# Fitting a helical minibinder to a VapC toxin

The target, a *Streptomyces* VapC family toxin of a type II toxin-antitoxin system, poses a problem of mixed chemistry. Its site sets hydrophobic side chains among charged groups and exposed backbone, so a binder has to cover the former while making up for any water it strips from the latter.

Target sequence: MRVLLDHTCIRALAEGDDFLNGLYVEASYGHAEIVIPALSATVADRDKPGAGADILGRRFTTVADFTHAHALVAGSWRQADWRILHPAAALIVARQTGDDAALLSLDTDLYAGTGVSPLNPMSS

Starting binder, 65 residues: MSEILKLLKKRLKNYKKMIRIQEEMFEQLGENKPITPEMIEAYEEYIERAEELEELVEELEEEER

The predicted pose of the binder on its target:
């Protein structure tokens, strides 16, 4: 299972959310791959000091760079919130290359106009 | 023993959420994008682990009665 976490999930993990901590434990067993868009860690740290640094220091995550391909995809969105440009573009590019993932977000409305539909792990 | 049962129940609940997330992801992909063998294998492994965990929880609940 491969997941992308946006800034809302990074913050929630730093705050001790039970599900996201459980997912991190599964990553430690090799049952999940948690991908952190680097700019989402930046957004999380600006929202909650230390949350971005915390996730970037963790052993059982993969940090994804913001690439040329991500920039081209994100550049097409006129109204998209800057905080979600990296995770939304990363999902689109991953799906184009067959490296599909679930994008998790606690604030799915931020993605309006991007063509991605993140999944809220807190919604039933 | 009761504390172990509480931890296993939490893990089972989280496993069910992880399974639901994978199912919702498959629905988003639809017929236009192939679900990879790796994604199917991961999903099936999660199902198997959840079934094993549920059986263990049920056994421990019976022992605590």

All structures and effects on binding here are computed, and only experiments could confirm them. Target residues are labelled as such, and all others belong to the binder.

## The first helix and its flanks

Tyr15→Ala + Met18→Ile + Met25→Leu gives a far poorer predicted binder than the start. Ala15 cannot supply the tyrosine's hydrogen bond and packing with target Glu26, although Tyr46 now engages that glutamate. Ile18 keeps target Phe19, Leu23 and Glu26 but loses target Met1, while Leu25 retains the methionine's partners. Shorter reach at 15 and 18 is a plausible cause.

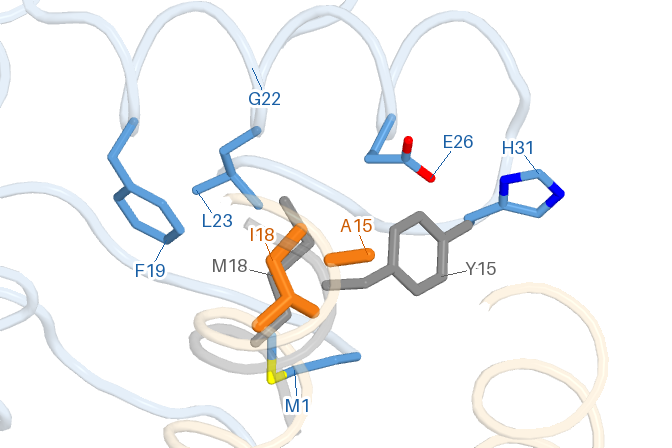
Met18→Ile and Tyr15→Ala near target Met1, Phe19 and Glu26, with old side chains gray, new ones orange and target residues blue. Each close-up shows one of several predicted models, with close polar atoms joined by dashes; the description keeps to bonds found in a majority of the models.

Arg11→Tyr + Lys33→Val + Tyr46→Gln is computed to be strongly unfavorable. The salt bridge from position 11 to target Glu26 becomes a hydrogen bond, and Tyr15 loses its bond to the same residue. Gln46 gives up the ring's contacts with target Met1 and His31. Val33 settles against target Arg95 and Gly98, where lysine only grazes the arginine, but this apparently cannot compensate.

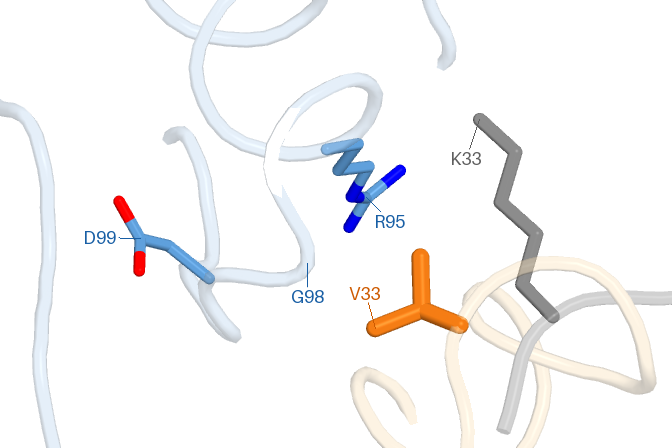
Lys33→Val beside target Arg95 and Gly98.

With Arg11→His + Glu24→Lys + Arg49→Ile, the design is much less likely to bind, by the model. No reliable bound arrangement emerges, so the new contacts are unknown. The original residues form the salt bridge to target Glu26 and rest on target Leu119 and His31, respectively, and any of these could matter.

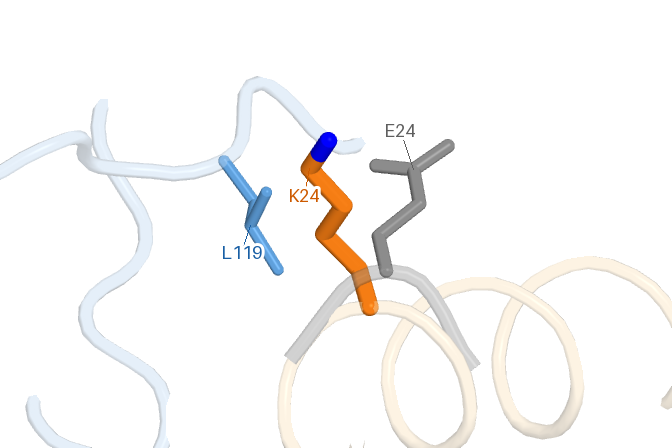
Glu24→Lys next to target Leu119.

Lys17→Ile + Pro37→Glu + Tyr46→Phe is predicted to be helpful, and this design replaces the start as the current lead. Ile17 stays on target Phe19 and trades a hydrogen bond to the backbone of target Pro121 for packing against that proline. Phe46 still covers target Met1 and His31, without tyrosine's bond to the histidine backbone. Glu37 makes no lasting contact. Nonpolar side chains may suit both patches, though no mutation can be credited alone.

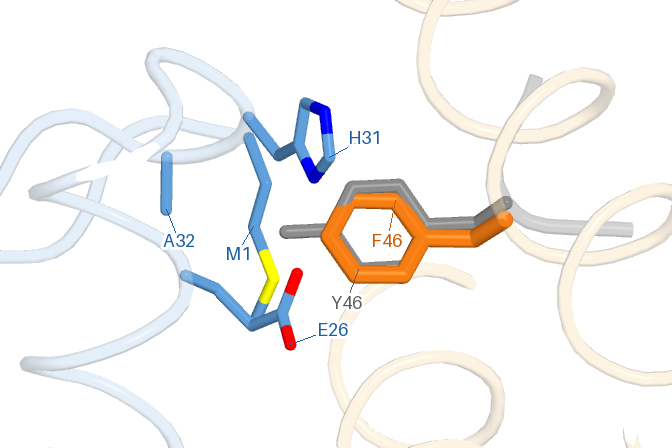
Tyr46→Phe near target Met1 and His31.

## Around target Arg95 and Asp100

Glu24→Val + Gln28→Lys is predicted to be very harmful, and the binder can no longer be placed with confidence. In the current lead, Glu24 lies on target Leu119, and Gln28 hydrogen-bonds to target Arg95 and the backbone of target Ser117. Lysine cannot accept a bond from arginine and may repel it, while valine is a poor helix former.

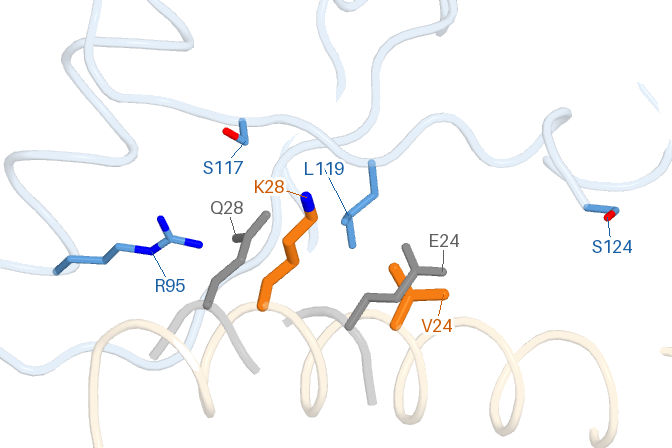
Gln28→Lys and Glu24→Val near target Arg95, Ser117 and Leu119.

The model finds Lys10→Val + Met25→His + Leu29→Phe far less likely to bind, and offers no dependable complex. Valine cannot keep the salt bridge from Lys10 to target Asp18. Met25 lies over target Ala101 and Ala102, and Leu29 against target Arg95 and Asp100, surfaces where rigid rings may fit badly.

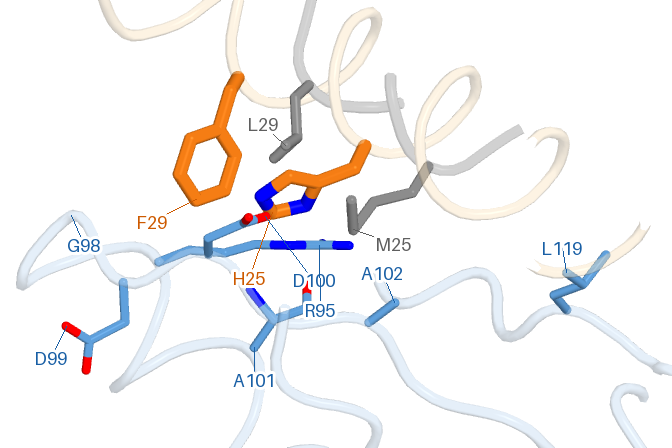
Met25→His and Leu29→Phe near target Arg95, Asp100, Ala101 and Ala102.

Met39→Ser + Glu55→Arg yields a better predicted binder, and both mutations are carried forward. Methionine only leans on target Asp100, whereas serine also hydrogen-bonds to it, a natural pairing of hydroxyl and aspartate. The Thr36 backbone and Met25 now engage that residue too, although Lys33 loses a bond to the backbone of target Arg95. Arg55 has no persistent target contact, so Ser39 is the likelier contributor, but it is not tested alone.

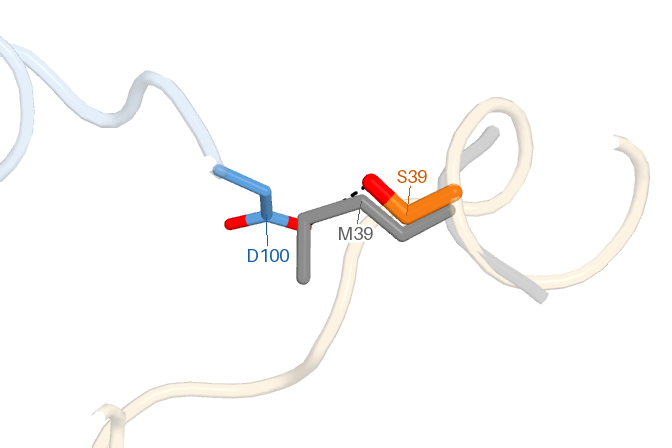
Met39→Ser beside target Asp100.

## The hydrophobic patch and the target's C-terminal tail

Arg20→Lys + Ile21→Val + Phe46→Gln is computed to be unfavorable. Arg20 bonds to the backbone of target Pro121 and Ser123, while lysine reaches only the serine. Val21 keeps target Met1 and Leu104 but falls short of target Phe19, and Gln46 leaves target Met1 and His31. Each mutation sheds contact, so the cost may be shared.

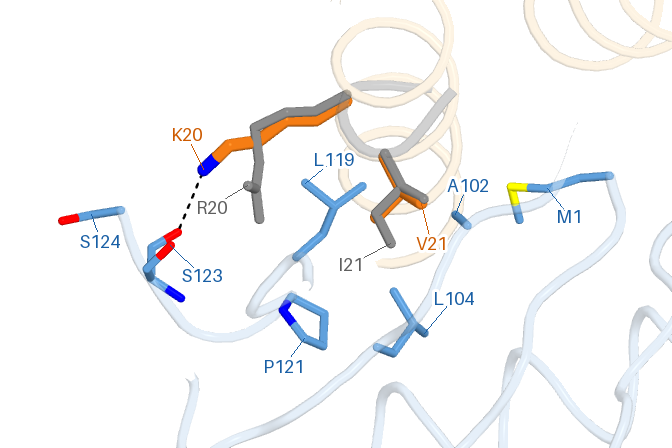
Ile21→Val and Arg20→Lys near target Met1, Leu104, Pro121 and Ser123.

Arg20→Lys + Met25→Leu + Arg49→Tyr makes a poorer predicted binder. Lys20 again misses target Pro121, and Leu25 holds target Ala101 and Ala102 but lets go of target Asp100. Tyr49 reproduces arginine's bond and packing with target His31, although Phe46 slips off target Met1. Arginine's branched donor group and methionine's length may both be useful at 20 and 25.

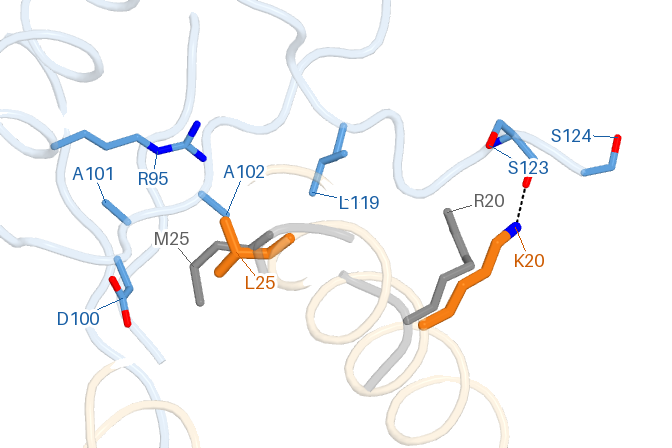
Met25→Leu and Arg20→Lys near target Asp100, Ala101, Ala102 and Ser123.

Asn14→Gln + Gln22→Trp + Phe46→Tyr is predicted to do considerable harm. Gln14 exchanges a bond to the backbone of target Asp18 for contact with target Gly22. Trp22 touches only target Met1, as glutamine does, and Tyr46 leaves target Met1 and His31 to bond with target Glu26. Meanwhile Tyr15 loses that glutamate and Met18 loses target Met1, suggesting that the larger groups displace their neighbors.

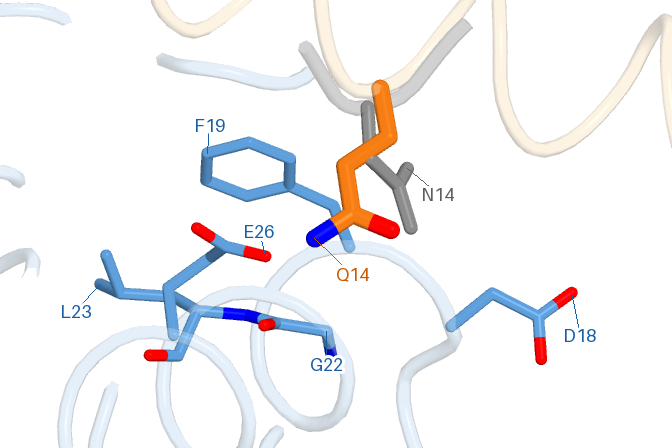
Asn14→Gln near target Asp18, Phe19 and Gly22.

Arg20→Trp + Phe46→Ala leaves the design less likely to bind, by the model. Tryptophan spreads over target Phe19, Leu119, Pro121 and the terminal serines but lacks arginine's backbone bonds. Ala46 no longer reaches the target, and Asn14 shifts off target Asp18 and Phe19. The broader packing seems not to repay these losses.

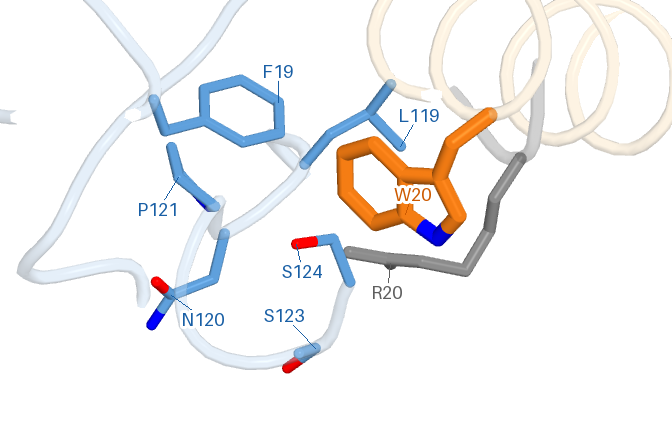
Arg20→Trp near target Phe19, Leu119, Pro121 and Ser123.

## The binder's loop and the face toward target Glu26

Ile4→Glu + Ile35→Ala + Ala50→Arg is computed to be favorable and becomes the current lead. Positions 4 and 50 make no stable target contact before or after, and position 35 only brushes target Asp100 in either form. Elsewhere, Tyr15 gains a hydrogen bond to target His31 and Asn14 loses its bond to target Asp18. The contacts do not clearly explain the gain.

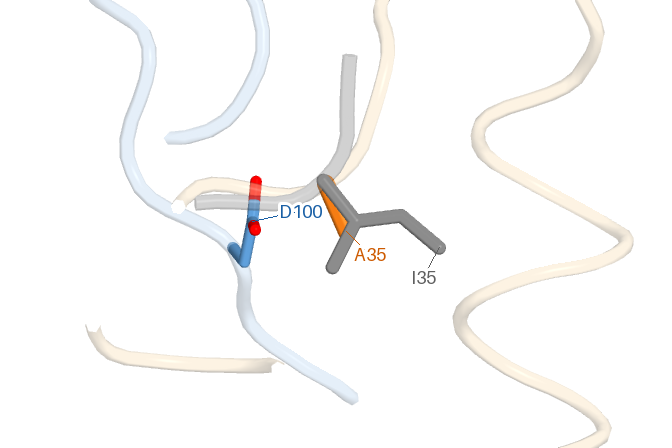
Ile35→Ala near target Asp100.

Met18→Tyr + Thr36→Asn is predicted to be harmless but no real help, so the current lead stands. Tyr18 keeps methionine's partners and adds bonds to the backbone of target Gly22 and Leu23. Asn36 preserves threonine's hold on target Asp100 and also bonds to the backbone of target Gly98. Ile21, however, loses target Met1 and Phe19, which may cancel the additions.

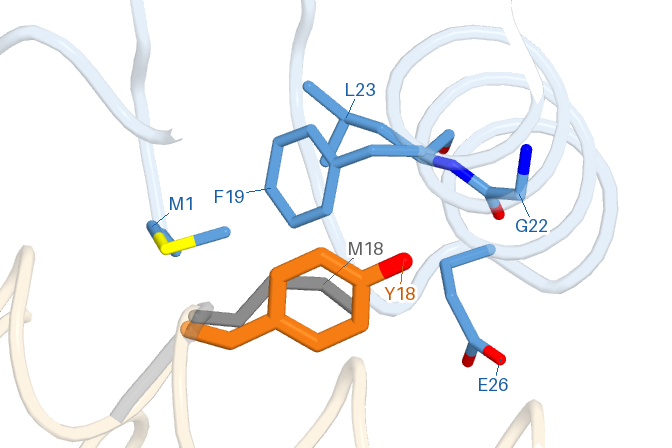
Met18→Tyr among target Met1, Phe19, Gly22, Leu23 and Glu26.

Tyr15→Lys + Ile21→Met + Arg49→Gln produces a much poorer predicted binder. Lys15 replaces tyrosine's bonds to target Glu26 and His31 with a salt bridge to the glutamate, while Arg11 and Lys10 lose their own bridges. Met21 moves from target Met1 and Phe19 toward target Leu119, Asn120 and Pro121, and Gln49 scarcely reaches target His31. The new ion pair may simply compete with an existing one.

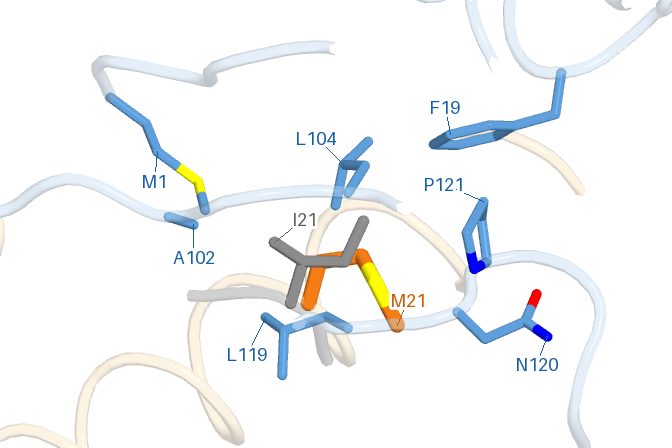
Ile21→Met near target Met1, Phe19, Leu104, Leu119 and Pro121.

Ile17→Val + Glu24→Gln + Ala35→Lys is computed to be about neutral and is not kept. Val17 still sits on target Phe19 and Pro121, Gln24 on target Leu119, and Lys35 remains at the fringe of target Asp100. A negative charge at 24 therefore appears dispensable.

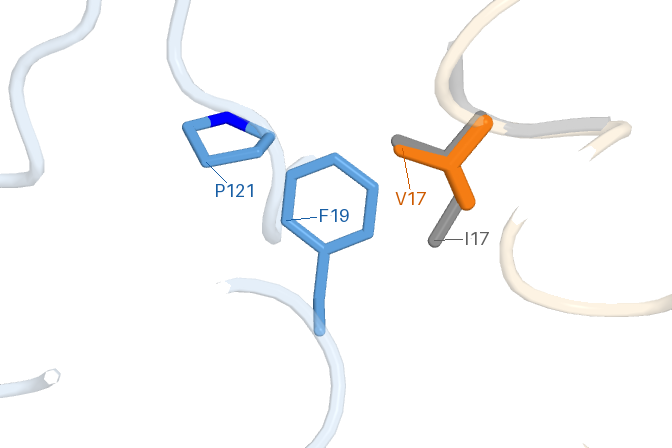
Ile17→Val beside target Phe19 and Pro121.

Arg11→Ala + Met18→Phe + Gln22→Met is predicted to be harmful. Phe18 and Met22 keep the partners of the residues they replace, but Ala11 forfeits the salt bridge to target Glu26. Tyr15 and Phe46 also lose touch with target His31. The missing bridge is a reasonable suspect, since every design that replaces Arg11 fares worse, though always alongside other mutations.

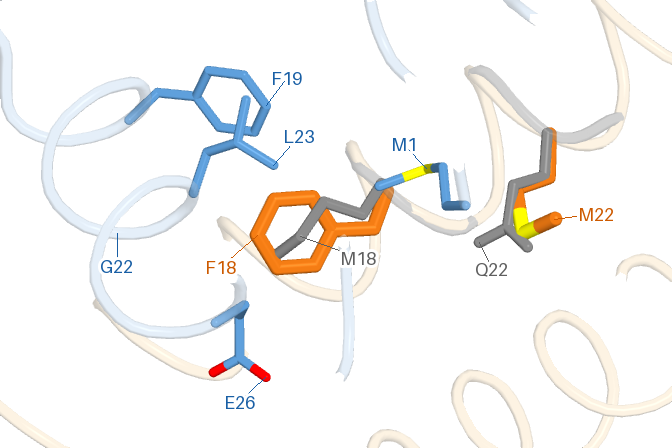
Met18→Phe and Gln22→Met near target Met1, Phe19, Leu23 and Glu26.

## The whole interface

The best design carries Ile4→Glu + Lys17→Ile + Ile35→Ala + Pro37→Glu + Met39→Ser + Tyr46→Phe + Ala50→Arg + Glu55→Arg. It is a far better predicted binder than the start, with a confidently modelled interface.

Final sequence: MSEELKLLKKRLKNYKIMIRIQEEMFEQLGENKPATEESIEAYEEFIERREELERLVEELEEEER

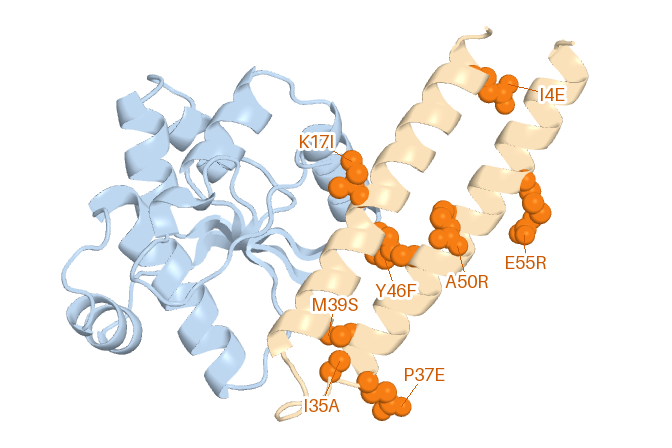
The final complex, with the target pale blue, the binder pale orange and side chains that differ from the start as orange spheres.

Because the mutations come in groups, preferences at single positions are inferences. The predictions favor a nonpolar center: Ile or Val at 17 on target Phe19 and Pro121, Met18 and Ile21 over target Met1 and Phe19, Met25 across target Ala101 and Ala102, and Phe46 against target Met1 and His31. Tyrosine appears tolerated at 18, and either Glu or Gln at 24.

Around that center, they favor matched polar partners: Lys10 for target Asp18, Arg11 and Tyr15 for target Glu26, Arg20 for the backbone of the target's tail, Gln28 for target Arg95, and small hydrogen-bonding residues at 36 and 39 for target Asp100. They disfavor removing the charge at 11 or the rings at 15 and 46, placing lysine beside target Arg95, and adding bulk that costs established contacts.